Side-chain swaps in a minibinder against dUTPase

The target is deoxyuridine 5'-triphosphate nucleotidohydrolase (dUTPase).

Target sequence: MITRMQIRIQRTHPQAILPTYAHGPAEDAGMDLHAVEDVTLEPGVARLVSTGLTLEVPPGFEAQVRPRSGLALKHAITIPNAPGTIDPGYRGEVRVIMLNLGRDAYTVHAGDRIAQMIVTRYEAVEWLEGSLADSTRGAGGFGSSGR

Starting minibinder sequence: DDGLTPEERHEELMHQLDVVEKMLDNMAEIAASTEAAGGDEAIREDNRMLMNRLRRAMHPFVRRIQRLLNVEPDAARLARAQRQFRRLWRRENQ

Backbone model:
Amino acid sequence: MITRMQIRIQRTHPQAILPTYAHGPAEDAGMDLHAVEDVTLEPGVARLVSTGLTLEVPPGFEAQVRPRSGLALKHAITIPNAPGTIDPGYRGEVRVIMLNLGRDAYTVHAGDRIAQMIVTRYEAVEWLEGSLADSTRGAGGFGSSGR
Amino acid sequence: DDGLTPEERHEELMHQLDVVEKMLDNMAEIAASTEAAGGDEAIREDNRMLMNRLRRAMHPFVRRIQRLLNVEPDAARLARAQRQFRRLWRRENQ
């Protein structure tokens, strides 16, 4: 059973496509993001690819933009996580950084799925500075003792 | 053990050099766009993000180029690639 949260979304472009779960939220953790315009990525070129969407993410949550594996495998297109985090205070357009590391130009067409987005809770941190408790692992890693 | 023939290594080397050159050209365009943006903070922040991502993405290419230069057996190919790499290195460190 999946509880859904409501997030306000606006289209800033008439051709924008709302993010959706391809197989529903019980099967997919991420929603598809779609390009709103055609963009050609020459080798070595990084572009901000527009989605035509703005979000109001609630406090305590973030939206994360993640790559689609097919683009990386078939076309050597990388999608760095930038904007990897959509903060609750961000009201700018959701855009996907795409970089072509291949030998050939790659054209994104309007309506193409270019990334996935998930919404997740984050924890705010307040530091308590001081001595650390001992642990079985210590500083060693791989099961070795630090002390 | 990488399984590449000398010709395949040369093709890879030239590809890596070409990609780095195009990344540097893109960075120059982003810098010009940033200068043209004046006080537009949204454009300036977008361009800073793109610049940082391109700079980071170049690191593995530079390391691969250095490895490929070290194993290039053809002296003429090596000399040409070394000259190109040195030109790109100077641009990247400006």

Nothing here rests on measurement; every structure and every effect on binding is predicted.

The first variant swaps histidine 15 to arginine in the binder's first helix, and its predicted affinity stands below that of the baseline, meaning the best design so far, which for now is the starting sequence. His15 rests against the target's Arg103, whereas the arginine variant cannot be placed on the target with confidence. Repulsion between two positive side chains is a plausible cause. His15 stays.

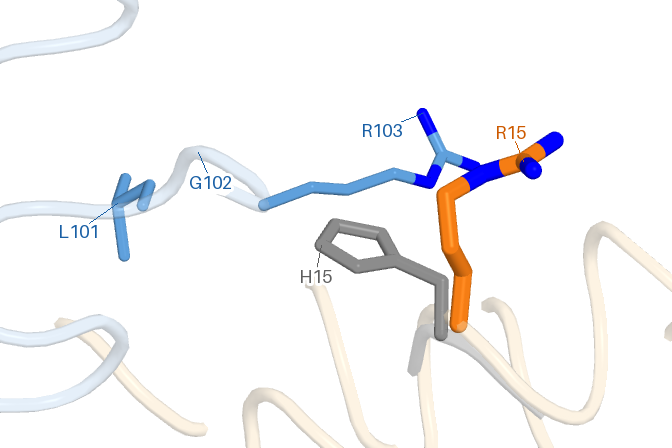
Histidine 15 to arginine, overlaid on the earlier design's pose near target Leu101, Gly102 and Arg103, with the old side chain gray, the new one orange and target residues blue. The close-ups each come from a single predicted structure, whose polar contacts are dashed; only those that persist from model to model count as bonds in the text.

Against the baseline, swapping aspartate 46 to leucine in the second helix likely loses on predicted binding. Asp46 touches the target's Leu48 and forms a salt bridge, a pairing of opposite charges, with its Arg95. No reliable bound arrangement emerges for the variant. Leucine might suit a greasy neighbour like Leu48, but it has no charge to offer Arg95, which probably matters more. The swap is dropped.

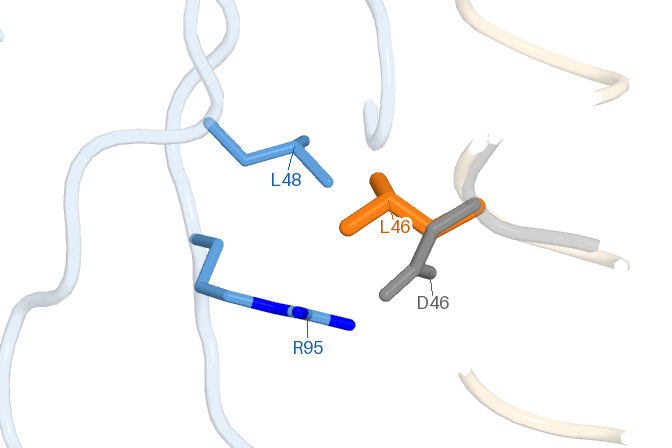
Aspartate 46 to leucine, overlaid on the earlier design's pose beside target Leu48 and Arg95.

Glutamine 66 to arginine, further along the second helix, leaves the predicted binding advantage with the baseline. Gln66 has no lasting contact with the target, yet the placement of the whole binder becomes uncertain after the swap. The contacts do not explain this result, and Gln66 is retained.

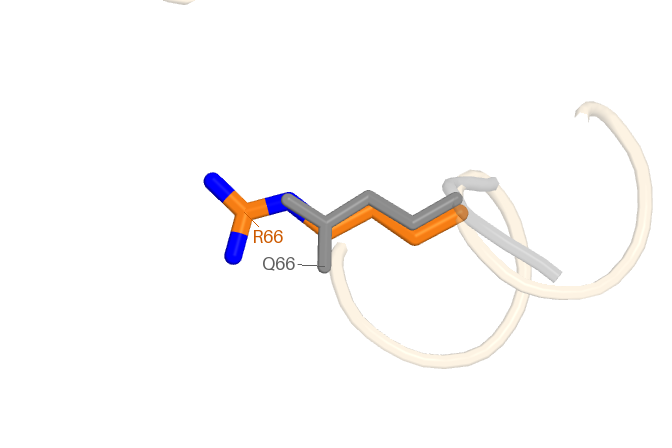
Glutamine 66 to arginine, overlaid on the earlier design's pose, with no target residue near enough to draw.

The variant with methionine 23 to phenylalanine, in the first helix, is predicted to bind more weakly than the baseline. Met23 lies against the target's Gly44, while the variant finds no convincing fit. Glycine has no side chain, so touching it means approaching the backbone itself. A flexible methionine may settle there more easily than a rigid ring can. Met23 remains.

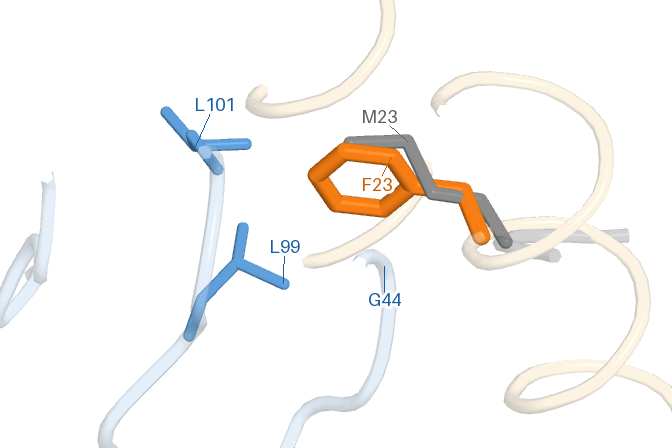
Methionine 23 to phenylalanine, overlaid on the earlier design's pose near target Gly44, Leu99 and Leu101.

Swapping glutamate 11 to aspartate in the first helix is expected to boost affinity. Glu11 only grazes the target's Arg103, but Asp11 forms a salt bridge with it. Both side chains are negative and aspartate is one carbon shorter, so the gain seems to come from where the charge is held. Elsewhere, binder Leu50 loses contact with target Ile97, and binder Arg53 loses its hydrogen bond to the backbone of target Asn81. The new pairing apparently outweighs these losses, and Asp11 enters the baseline.

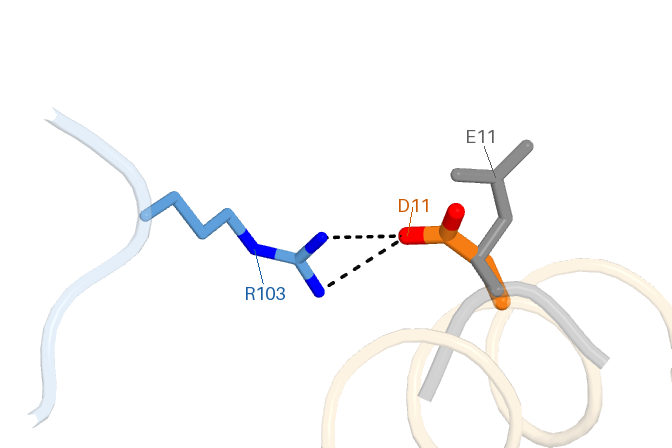
Glutamate 11 to aspartate, shown with target Arg103.

The computed outcome of aspartate 46 to glutamate, in the second helix, is a large loss of binding. Where Asp46 meets the target's Leu48 and pairs with its Arg95, the glutamate variant yields no trustworthy complex. Negative charge alone is evidently not enough. Taken with the leucine variant, this suggests that the site needs both the charge and the short reach of aspartate, which stays.

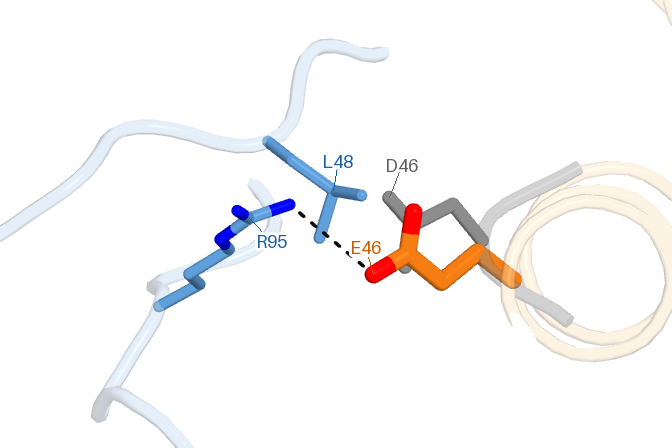
Aspartate 46 to glutamate, shown with target Leu48 and Arg95.

Predicted affinity after asparagine 26 to isoleucine, in the first helix, stands far below that of the baseline. Asn26 sits against the target's Val45 and hydrogen-bonds to the backbone of its Ala46, both in a strand. With isoleucine, it is unclear how the binder sits at all. A hydrocarbon side chain cannot make that bond, which may be what holds the helix in register with the strand. Asn26 is kept.

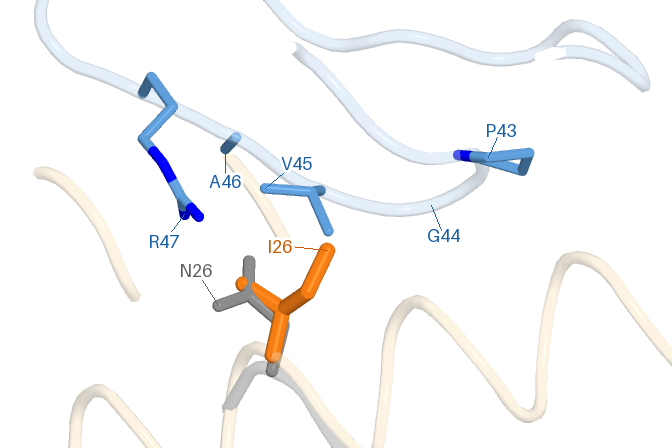
Asparagine 26 to isoleucine, overlaid on the earlier design's pose along target Pro43 through Arg47.

Arginine 53 to alanine, in the second helix, gives the variant a large predicted binding advantage over the baseline. In the baseline, Arg53 touches only the target's Pro80. Ala53 keeps that contact and adds one with the target's Ile97. Both partners are nonpolar, so a methyl group probably suits them better than a long, charged side chain that is costly to take out of water. It may also let the helix sit closer. Ala53 is carried forward with Asp11.

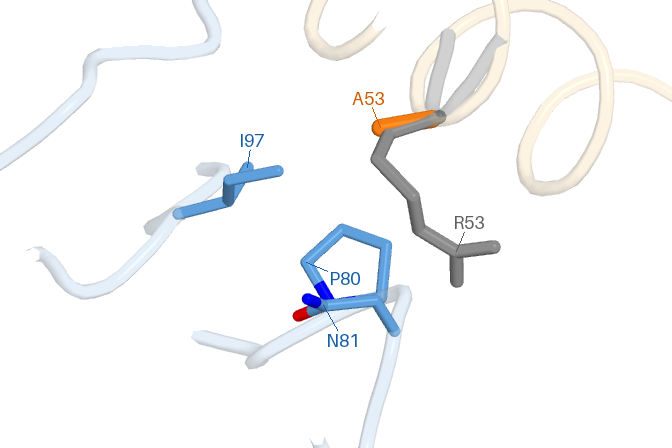
Arginine 53 to alanine, shown with target Pro80, Asn81 and Ile97.

With asparagine 26 to valine in the first helix, the variant is modelled as binding far more weakly than the baseline. Asn26 has its contact with target Val45 and its bond to the backbone of target Ala46, but the valine variant has no dependable position on the target. Valine is smaller than isoleucine and also fares badly, so bulk alone is an unlikely explanation. Both lack the hydrogen-bonding amide, and both branch close to the backbone, which helices tend to disfavor. Asn26 again stays.

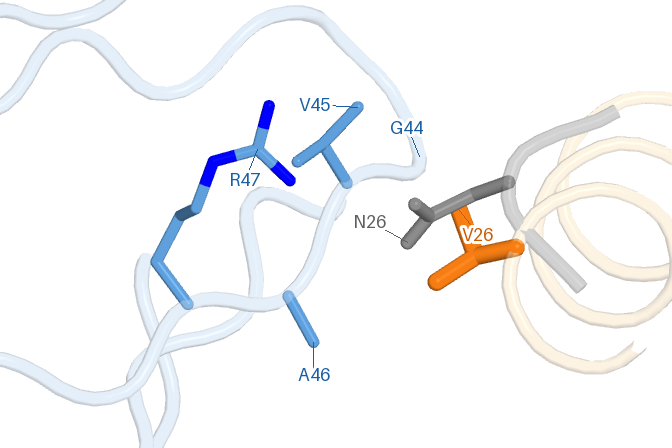
Asparagine 26 to valine, shown with target Gly44, Val45, Ala46 and Arg47.

Swapping lysine 22 to serine in the first helix is expected to reduce affinity. Lys22 leans on the target's Pro43, while Ser22 merely brushes that proline and the adjacent Gly44. Lysine carries a long hydrocarbon stem beneath its charge, and serine is probably too short to cover the proline ring in the same way. The baseline is unchanged.

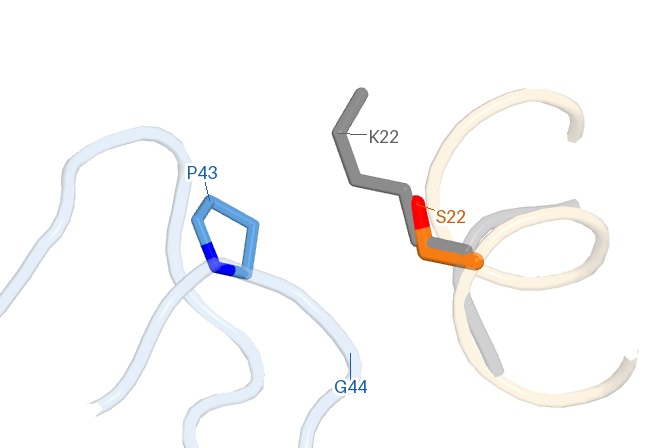
Lysine 22 to serine, shown with target Pro43 and Gly44.

At the same position, the predicted result of lysine 22 to methionine is a large loss of binding. Met22 touches the target's Pro43 just as Lys22 does, so the contacts do not account for the drop. Reaching the proline is evidently not the whole story. Serine and methionine both remove a positive charge, which may contribute in some way, although lysine shows no salt bridge to the target. Lys22 is retained.

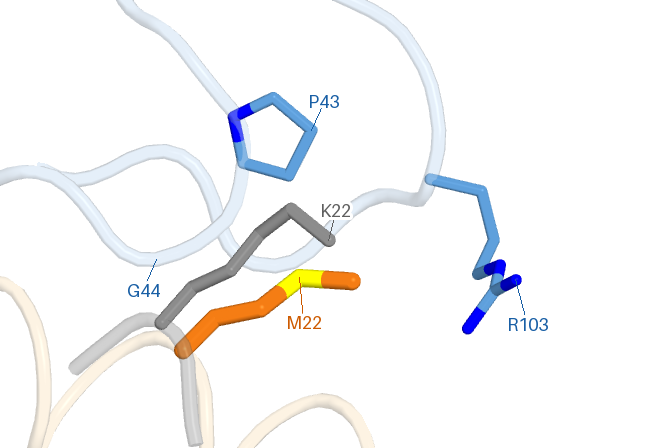
Lysine 22 to methionine, shown with target Pro43, Gly44 and Arg103.

After aspartate 11 to tryptophan in the first helix, computed affinity falls far below that of the baseline. Trp11 lies against the target's Arg103, but the salt bridge made by Asp11 is gone. Binder Met49 also shifts from target Leu48 to target Ile97. An aromatic ring can stack favorably on arginine, yet here that appears to be a poor substitute for a well-placed negative charge. Asp11 stays.

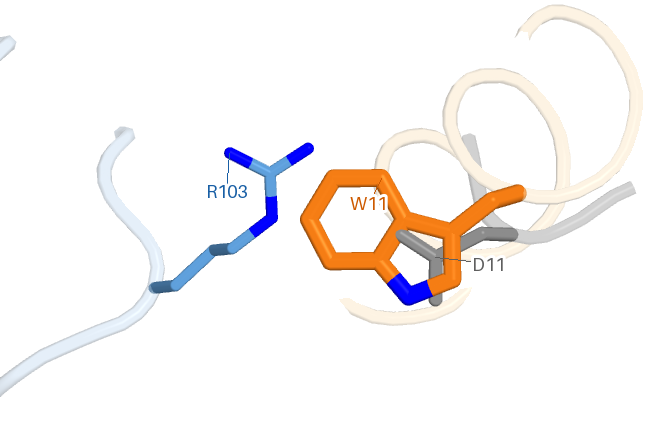
Aspartate 11 to tryptophan, shown with target Arg103.

For leucine 54 to phenylalanine, in the second helix, the advantage in modelled binding goes to the baseline. Both side chains contact the target's Ala46 and Leu99. The variant even gains contacts, between binder Met49 and target Ile97 and between binder Arg56 and target Asn81, so added contacts need not mean a better design. The broad, stiff ring may fit this nonpolar patch less comfortably, though the contacts alone do not show it. The swap is set aside.

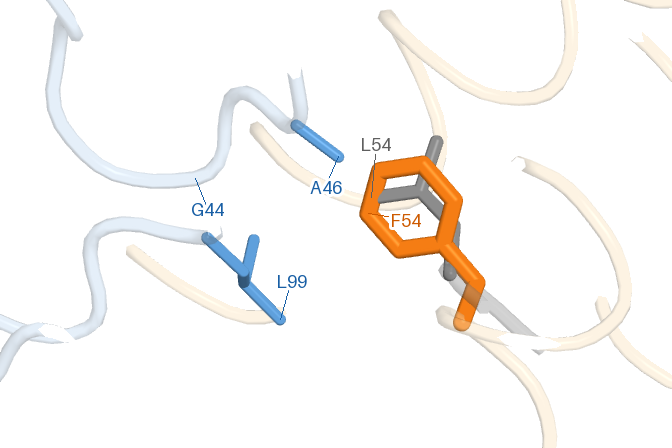
Leucine 54 to phenylalanine, shown with target Gly44, Ala46 and Leu99.

The leucine 54 to methionine variant and the baseline are predicted to bind about equally. Met54 keeps the contacts with target Ala46 and Leu99, and binder Met49 lets go of target Leu48 at no evident net cost. Methionine is nonpolar, flexible and close to leucine in volume, which fits the idea that this patch prefers a medium-sized hydrophobic group. With nothing gained, the baseline keeps Leu54.

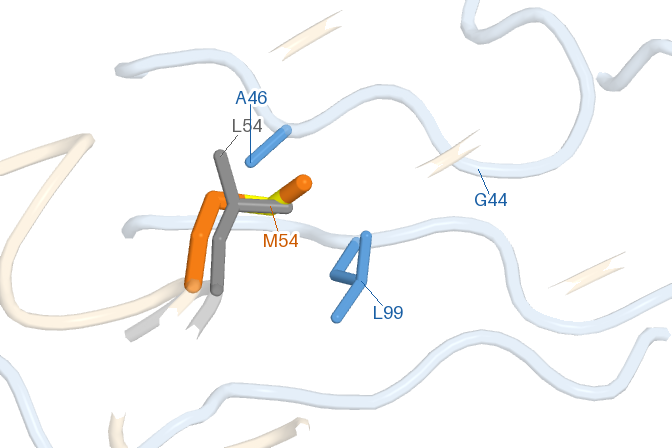
Leucine 54 to methionine, shown with target Gly44, Ala46 and Leu99.

Swapping phenylalanine 61 to valine in the second helix is expected to raise affinity. Val61 touches the target's Leu101, as Phe61 does, and the differences appear elsewhere. Binder His15 gains a hydrogen bond to the backbone of that same leucine, and binder Ala57 comes into contact with target Pro80. A reasonable inference is that removing the bulky ring lets both helices settle against the target's loops. Val61 joins the baseline.

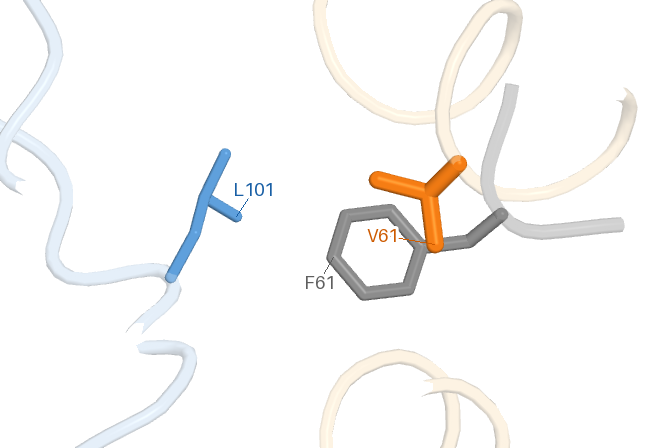
Phenylalanine 61 to valine, shown with target Leu101.

One residue along, the computed effect of valine 62 to phenylalanine is a loss of binding. Neither side chain makes a consistent contact with the target, so the interface offers no direct explanation. The larger residue might disturb the binder's own packing, but that is conjecture. Val62 remains.

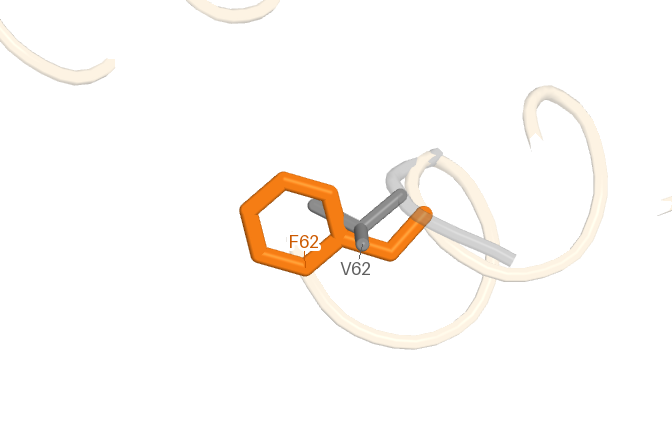
Valine 62 to phenylalanine, with no target residue close enough to appear.

Predicted affinity after histidine 15 to glutamate, in the first helix, stands below that of the baseline. His15 hydrogen-bonds to the backbone of target Leu101 and rests against target Gly102 and Arg103. Glu15 keeps only Arg103 as a partner and forms a salt bridge with it, while binder Asp11 and Glu12 both lose theirs. The acids seem to compete for one arginine, so the new bridge displaces existing ones and costs the backbone bond as well. His15 is kept.

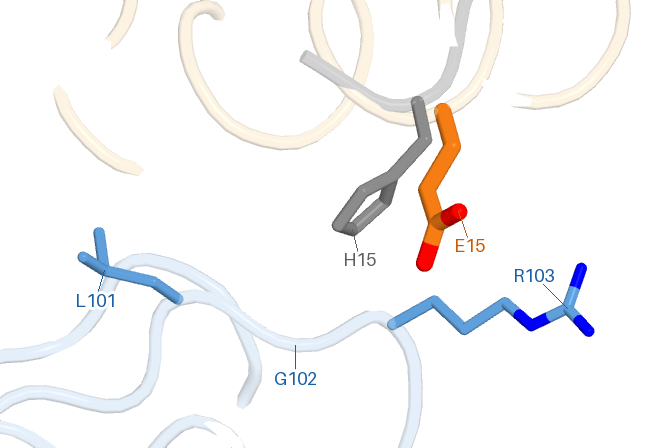
Histidine 15 to glutamate, shown with target Leu101, Gly102 and Arg103.

Valine 20 to alanine, in the first helix, roughly ties with the baseline on predicted binding. Neither residue engages the target in a sustained way, so trimming this side chain plausibly leaves the interface as it is. The baseline retains Val20.

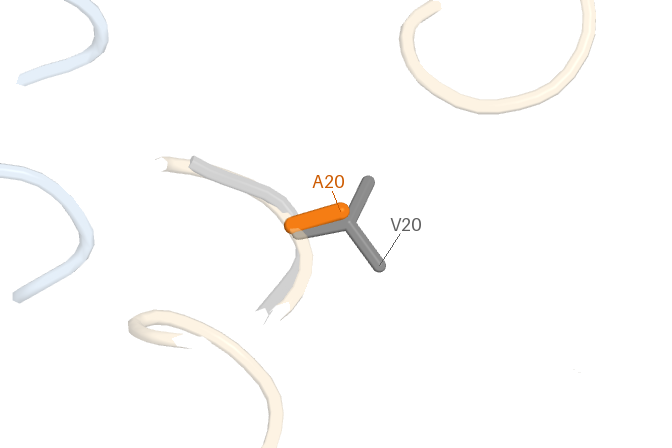
Valine 20 to alanine, with no target residue within drawing distance.

The best design overall carries glutamate 11 to aspartate, arginine 53 to alanine and phenylalanine 61 to valine. Its interface is modelled with confidence, and its predicted binding is far better than that of the starting design.

Final sequence: DDGLTPEERHDELMHQLDVVEKMLDNMAEIAASTEAAGGDEAIREDNRMLMNALRRAMHPVVRRIQRLLNVEPDAARLARAQRQFRRLWRRENQ

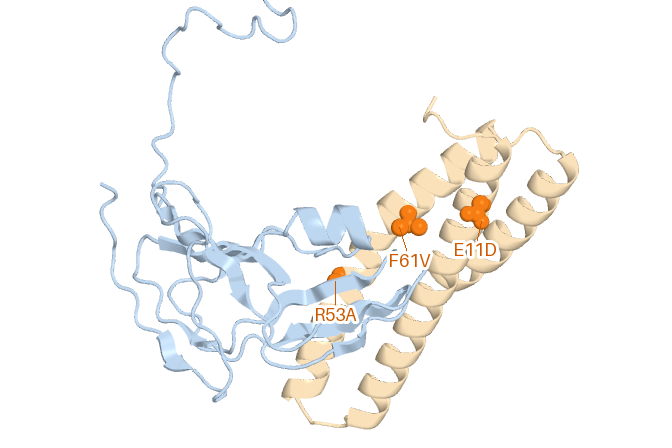
The whole final complex, with the target pale blue, the binder pale orange and the side chains that differ from the start as orange spheres.

The predictions favor a binder whose first helix offers precisely placed polar groups. At the target loop from Leu101 to Arg103, that means a short acid at binder position 11, sharing Arg103 with binder Glu12, and histidine at 15 to reach the backbone. Along the target stretch from Pro43 to Ala46, they favor lysine at binder position 22, flexible methionine at 23 and hydrogen-bonding asparagine at 26.

On the second helix, they favor aspartate at 46 for the target's Arg95, followed by nonpolar side chains of modest size. Binder Met49 and Leu50 cover the target's strands, though neither is varied here. Alanine at 53 suits target Pro80 and Ile97, leucine or methionine at 54 suits target Ala46 and Leu99, and valine at 61 suits target Leu101.

The predictions disfavor large aromatic rings at binder positions 11, 23, 54 and 61, arginine at 15 or 53, and an extra acid at 15. They also argue against replacing Asn26 with a branched hydrocarbon, lengthening or neutralizing Asp46, and trading Lys22 for serine or methionine. Even away from the target, phenylalanine at 62 and arginine at 66 carry a predicted cost. In these models, the target prefers polar partners of just the needed reach, and compact nonpolar side chains where the helices come close.